The target is a bacterial SprT-like domain-containing protein.

Target sequence: MRFAYYQRLSPAEQRIYRQSDAVTEVPLRTPATLRPRVEGVREALLQEDRAALQAATQSLARALTERLEVAGVEVEVLETRPSNDEGELHGLYTWAPGQRPRIQVWMRTAKRGRVVAFRTYLRTFLHELCHHLDFLWLELGASFHTEGFFQRESSLFGQLVPPSAGVERSEAADTGKWSTSTRRGRR

Starting minibinder: DDDEEDEKKVKKLIELIKKIVKKAKKERRKRGEDVKILKIHLGLHIPNASPKLLEMLFERSRNLG

Modelled complex:
């Protein structure tokens, strides 16, 4: 299944899109051994401790990239999500050749400053990690939001967090998130 | 007139994106990093975004570089 913007892509970009869409899972070896690191993230959120959350998220990122045999990514956790009247930034992935890639995520919502719920926080982090994996694990020249991309995000989430009854029905819905990439990275 | 409301929303979203990009480049320049070829992927949440709004945003964001 292809999203509508596919039609606006160049033929080369359409090839990258289809390559992304063909990979629906990110299989992890022994995912249960990562769950203590996931619990570290949950605990840091409960404590509302940004520095601990950054350390726990960085620790999880390191373990994931090591299991997938790709180069690591720097994790920075900031306080309040940037926003204006029309939108709120949940995560950011930045990269350039010869430079360390970075994932930025925020601990608090923009409107009320509340600590982000654990499942939302983790899913946001994994979303940005999937951009990293598009470049380093799938070796794609661009990272698009394809059905395969979201399936890989969900694959990681499901391996790290055992499913809860009655929750899964709403996660396939389009949330209005927007992301794109360019060869020059300007957005 | 629905087009006018969507246009205003897209303009505000583009303004937010521009601020984010500028800040990301500034922070990397402070670390002595080259920002000329920086690739930036934003996880932007837009409440109640229609498919039409997202198409407009996609078209406008292609011209930000």

All structures and binding effects here are computed by a model, not measured.

## Step 1: G65V

Gly65, the binder's last residue, has no steady contact with the target. For binding, G65V is predicted to be beneficial, and this variant becomes the incumbent, the best design so far.

Val65 makes no lasting contact either. Elsewhere, binder Glu27 gains a salt bridge to target Arg102, but nothing local explains the improvement.

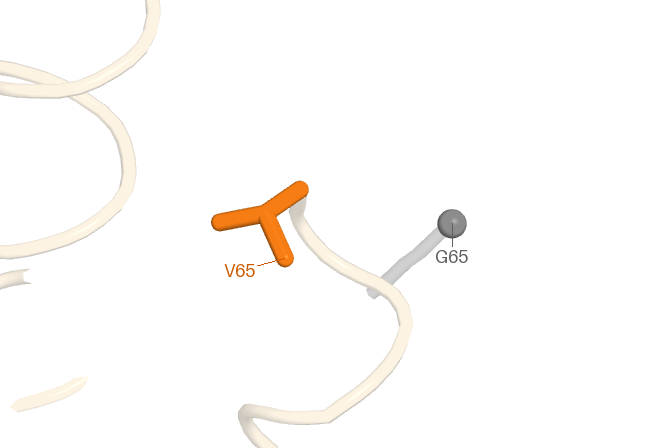
G65V, with the old binder laid onto the new pose and no target residue near enough to draw (close-ups show old side chains gray, new ones orange and target residues blue). These views use one predicted model apiece and draw its polar contacts as dashes; the text goes by what most predictions agree on, which may be fewer bonds.

## Step 2: D1N+H41G+H45P+L64F

In the binder's strand, His41 pairs its backbone with target Tyr93 and rests against His131, Phe135 and Ser143. Binder His45 pairs with target Glu88 and touches His90, while binder Asp1 and Leu64 have no steady partners. Once mutated, the binder is expected to grip more loosely than the incumbent.

The pose shifts. Gly41 keeps only its backbone pairing, and Pro45, which has no amide hydrogen, trades the Glu88 pairing for a hydrogen bond to target His90. Either loss could be responsible.

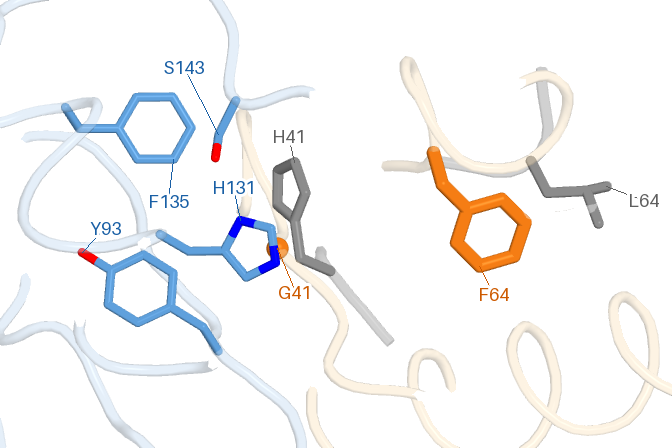
H41G and L64F, with target Tyr93, His131, Phe135 and Ser143.

## Step 3: L13E+R28E

On the binder's first helix, Leu13 touches target Glu86, and Arg28 hydrogen-bonds to target Thr94 and the backbone of Arg100. The computed verdict is strongly unfavorable.

The binder can no longer be placed reliably. Glutamate would put a negative charge beside target Glu86 and cannot donate arginine's hydrogen bonds, so both mutations are plausible culprits.

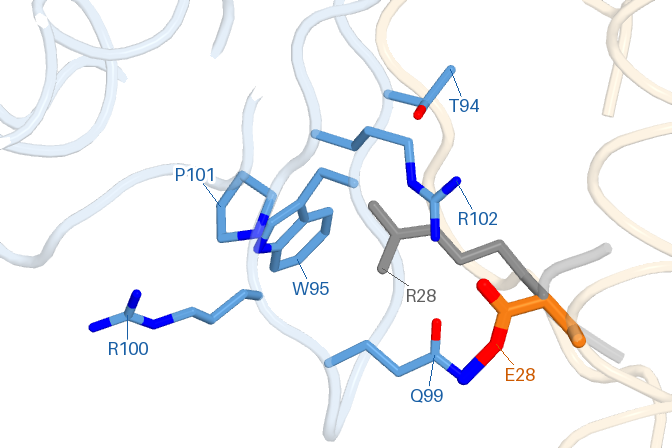
R28E, with target Thr94, Trp95 and Gln99 through Arg102.

## Step 4: K9H+P51K

Binder Lys9 lies against target Glu86, while Pro51, in the binder's second helix, has no steady target contact. Predicted affinity goes down sharply.

No trustworthy pose emerges. Removing a positive charge near an acidic target loop may hurt, or replacing proline may alter the binder's shape, but this step cannot separate the two.

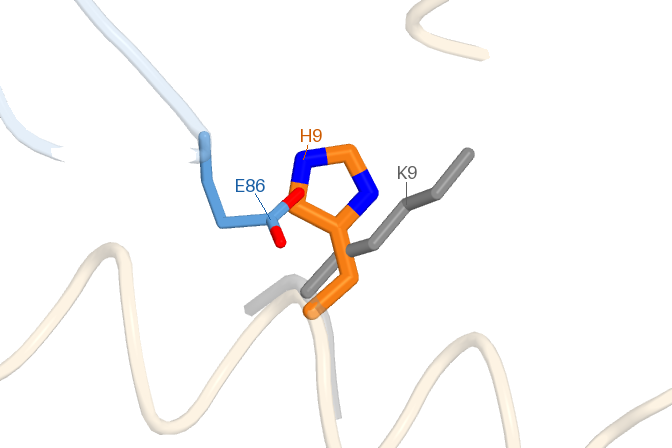
K9H, with target Glu86.

## Step 5: K39Q+V65Q

Binder Lys39 pairs with target Trp95, leans on Trp95 and Phe135, and hydrogen-bonds to the backbone of Gly141. Binder Val65 has no regular partner. Modelled binding rises, and both mutations join the incumbent.

Gln39 keeps the pairing and both aromatic contacts without the Gly141 bond, and binder His41 now touches target Tyr93. Gln65 stays off the interface. A neutral side chain may suit this aromatic patch, though neither mutation is tested alone.

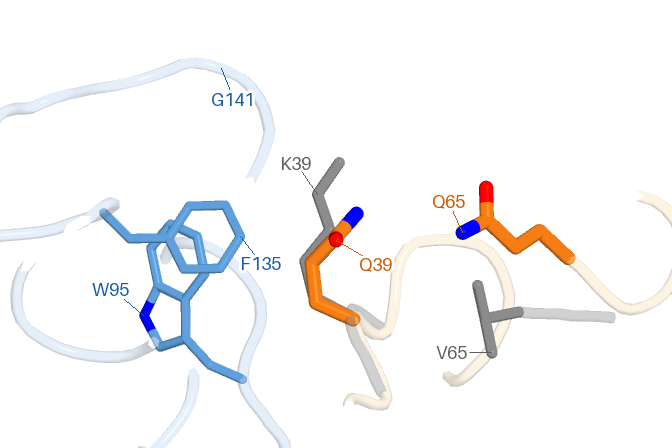
K39Q and V65Q, with target Trp95, Phe135 and Gly141.

## Step 6: D34N+Q39K+H45F+L54F

Binder Asp34 bonds to target Gln99, and Gln39 contacts target Trp95 and Phe135. Binder His45 meets target Glu88, His90 and Thr175, and Leu54 touches target Trp178. The combination is predicted to be very harmful.

The backbone bonds survive. Lys39 loses target Phe135, Phe45 reaches target Gly176 and Thr182, and Phe54 spreads over target Lys177 to Ser179. Reversing K39Q may cost something, and the larger rings may fit poorly.

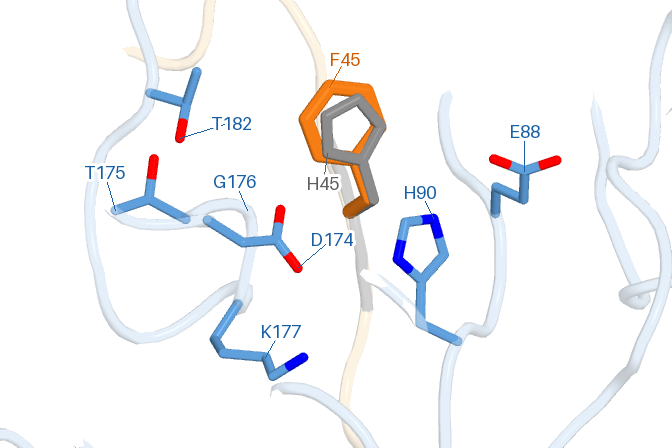
H45F, with target Glu88, His90, Asp174 through Lys177, and Thr182.

## Step 7: L16F+H41N

Leu16, on the binder's first helix, sits against target Ser83, Asn84 and Gly87. Binder His41 contacts target Tyr93, His131, Phe135 and Ser143. With both replaced, the expected grip is much looser than the incumbent's.

Phe16 adds target Pro82, Glu88 and Leu89, whereas Asn41 retains only its backbone pairing and target His131. Crowding at 16 or thinner packing at 41 could be to blame.

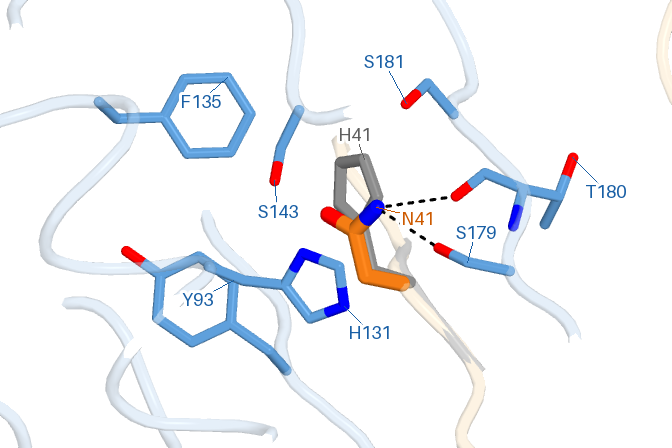
H41N, with target Tyr93, His131, Phe135 and Ser143.

## Step 8: L42F+G43L+P47I+A49P

Binder Leu42 touches target Leu89 and Leu92, and Gly43 pairs with target His90 and Gly91. Binder Pro47 grazes target Glu86, and binder Ala49 has no steady contact. The predicted verdict is unfavorable.

Phe42 adds target Arg184, Leu43 reaches target Thr124, His127 and Glu128, and Ile47 pairs with target Glu86. However, the pose moves and binder Leu54 leaves target Trp178, suggesting that the added bulk costs fit elsewhere.

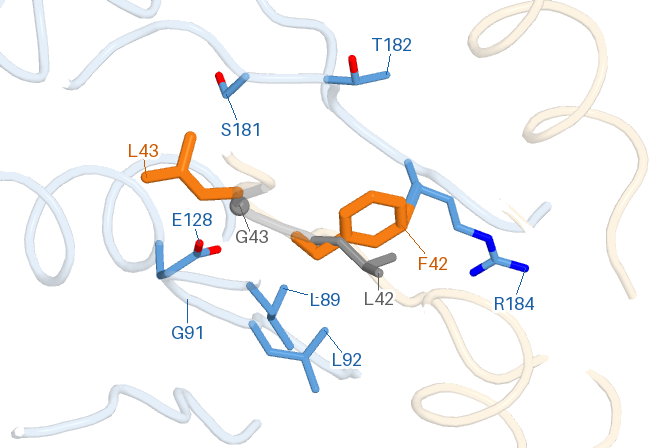
G43L and L42F, with target Leu89, Gly91, Leu92, Glu128 and Arg184.

## Step 9: L16F

Binder Leu16, against target Ser83, Asn84 and Gly87, now changes alone. Predicted affinity falls steeply.

The ring again adds target Pro82, Glu88 and Leu89, while distant binder Gln39 loses target Phe135. Perhaps the bulk disturbs how the strand sits. L16F could therefore account for step 7 without any help from H41N.

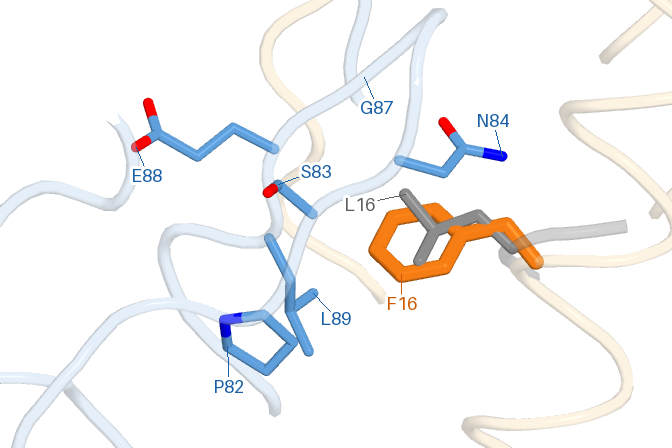
L16F, with target Pro82 through Asn84 and Gly87 through Leu89.

## Step 10: G43D+L44F+L54R+F58K

Binder Gly43 pairs with target His90 and Gly91. Binder Leu44, Leu54 and Phe58 rest on target Leu89, Trp178 and Tyr5, respectively. Computed binding drops heavily.

There is no dependable pose to inspect. Putting charges at two hydrophobic positions on the second helix could disrupt the fold or the interface, but no single mutation can be blamed.

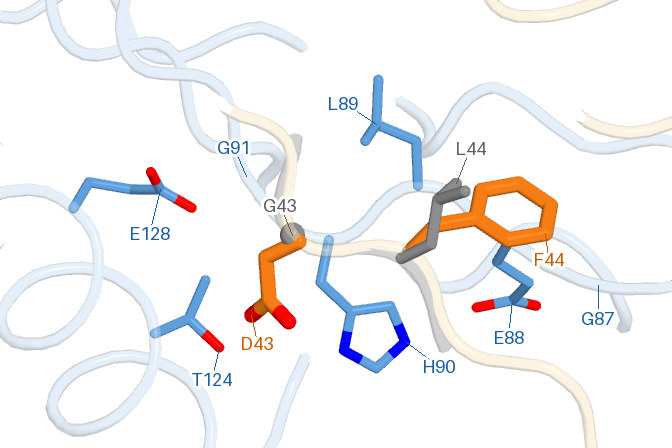
G43D and L44F, with target Gly87 through Gly91, Thr124 and Glu128.

## Step 11: L16F+I37K+L42I+G43F

Binder Leu16 lies on the target loop around Asn84, Ile37 on target Ala96, and Leu42 on target Leu89 and Leu92. Binder Gly43 offers only backbone pairing. The set is predicted to be beneficial, and all four mutations enter the incumbent.

Phe43 keeps the pairing and packs against target His90, Gly91, Thr124 and His127, while Lys37 only skims the target. Ile42 releases target Leu89, which Phe16 now touches. That exchange may make room for a ring that is damaging alone, although the source of the rescue is not isolated.

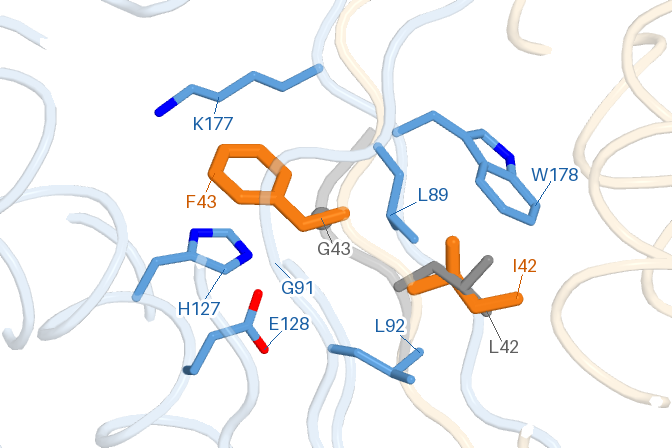
G43F and L42I, with target Leu89, Gly91, Leu92, His127 and Glu128.

## Step 12: E55D+F58L

Binder Glu55 brushes target Ala4 and Arg8, and binder Phe58 rests on target Tyr5. The variant is expected to grip about as tightly as the incumbent, which stays.

Asp55 forms a salt bridge with target Arg8, and Leu58 still meets Tyr5, so that contact apparently does not require an aromatic binder residue.

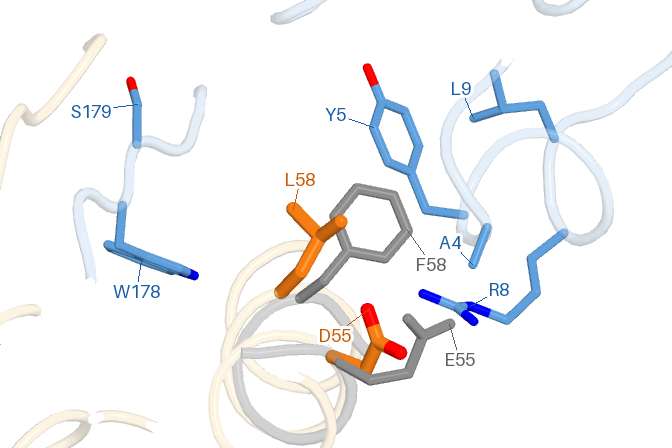
F58L and E55D, with target Ala4, Tyr5, Arg8 and Leu9.

## Step 13: H41S

Binder His41 now contacts target Tyr93, His131, Phe135, Ser143 and Ser181. The modelled verdict on H41S is neutral, and histidine stays.

Ser41 keeps just the Tyr93 backbone pairing and the His131 contact. The wider packing seems dispensable here, which weakens the case against position 41 in steps 2 and 7.

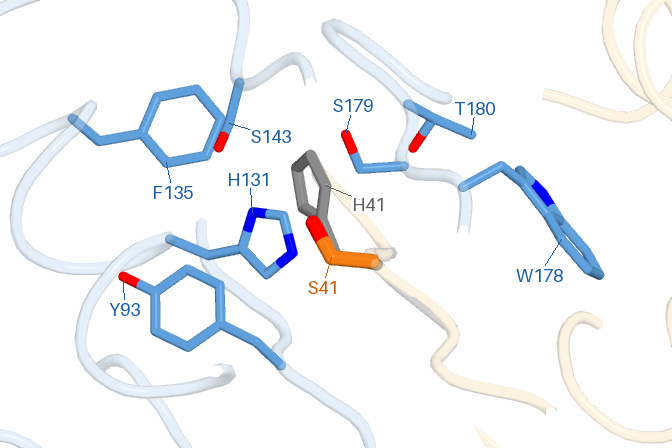
H41S, with target Tyr93, His131, Phe135 and Ser143.

## Step 14: K12M

Binder Lys12 makes a backbone hydrogen bond to target Asn84, a salt bridge with Asp85 and a contact with Glu86. Predicted affinity stays about the same, so the mutation is not kept.

Met12 preserves the hydrogen bond and lies along both acidic residues. Packing may make up for the missing salt bridge.

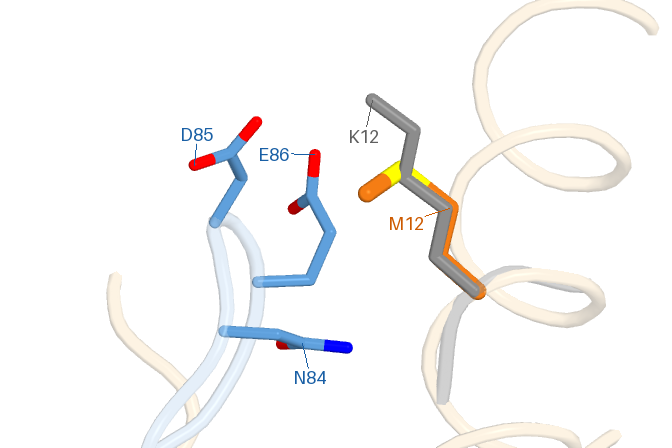
K12M, with target Asn84, Asp85 and Glu86.

## Step 15: K37G+F43D

Binder Lys37 lightly touches target Trp95, Ala96 and Arg186, while binder Phe43 covers target His90, Gly91, Thr124 and His127. Computed binding stays roughly level, leaving the incumbent in place.

Gly37 remains peripheral. Asp43 holds the backbone pairing and hydrogen-bonds to target His127 and Ser179, possibly offsetting repulsion from nearby Glu128.

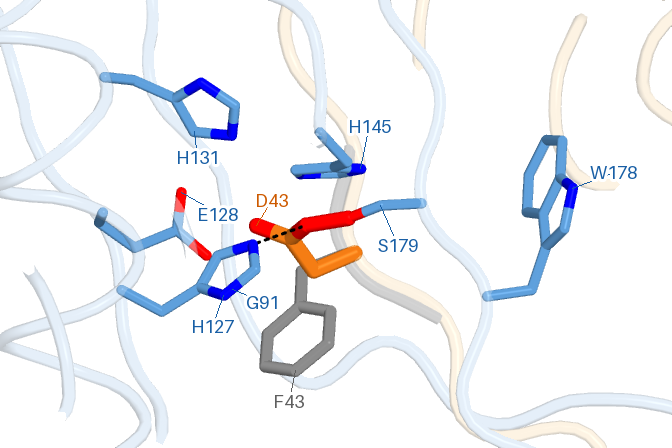
F43D, with target Gly91, His127, Glu128 and Ser179.

## Step 16: F43D+Q65I

Binder Phe43, against target Thr124 and His127, changes alongside Gln65, which grazes target Arg183 and Arg184. The pair is predicted to be inconsequential and is not adopted.

Ile65 just reaches target Arg183. Asp43 keeps its backbone pairing without the extra hydrogen bonds of step 15, so the pairing probably matters more than those bonds or the ring.

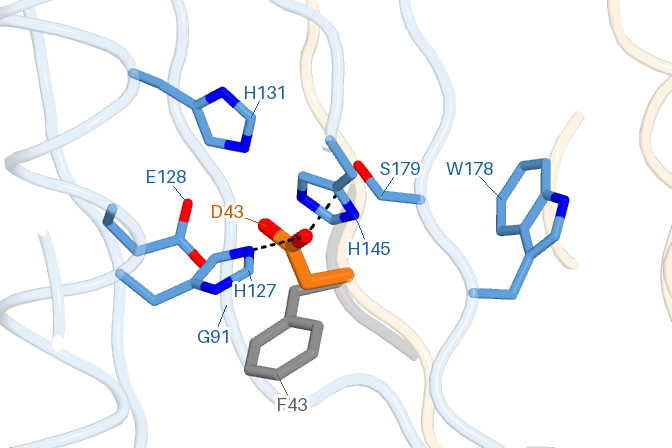
F43D, with target Gly91, His127, Glu128 and His131.

## What the target wants

The best design comes from step 11 and carries L16F+I37K+K39Q+L42I+G43F+G65Q relative to the start. It is predicted to bind far better, with a confidently modelled interface.

Final sequence: DDDEEDEKKVKKLIEFIKKIVKKAKKERRKRGEDVKKLQIHIFLHIPNASPKLLEMLFERSRNLQ

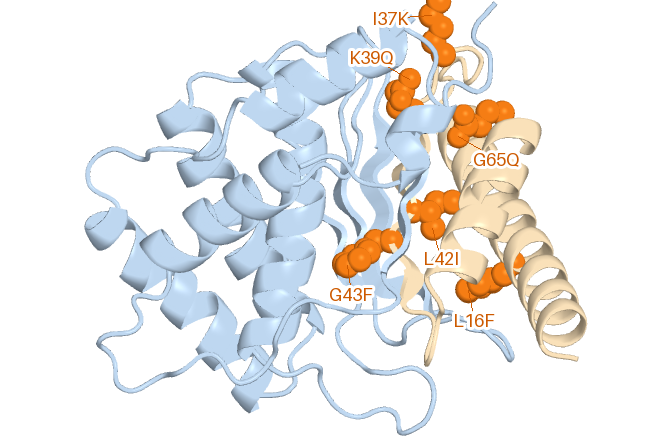
The final complex, with the target pale blue, the binder pale orange and side chains that differ from the start as orange spheres.

The predictions favor a binder strand whose positions 39, 41, 43 and 45 pair with the target backbone from Trp95 to Glu88. Side chains have some freedom: glutamine suits 39, histidine or serine works at 41, and phenylalanine or aspartate at 43. Aliphatic binder residues at 40, 42 and 44 cover target Thr94, Leu92 and Leu89.

On the binder's first helix, the favored design keeps Lys9 and Leu13 against target Glu86, Arg28 donating hydrogen bonds to target Thr94 and Arg100, and a long side chain at 12. On the second, it keeps hydrophobic residues at 54 and 58 against target Trp178 and Tyr5.

The predictions argue against glutamate at binder positions 13 and 28, proline or phenylalanine at 45, positive charges at 54 and 58, and K9H+P51K, although all of that evidence comes from combined mutations. Avoid L16F on its own: it adds contacts yet sharply lowers predicted affinity, and is favored here only together with I37K+L42I+G43F.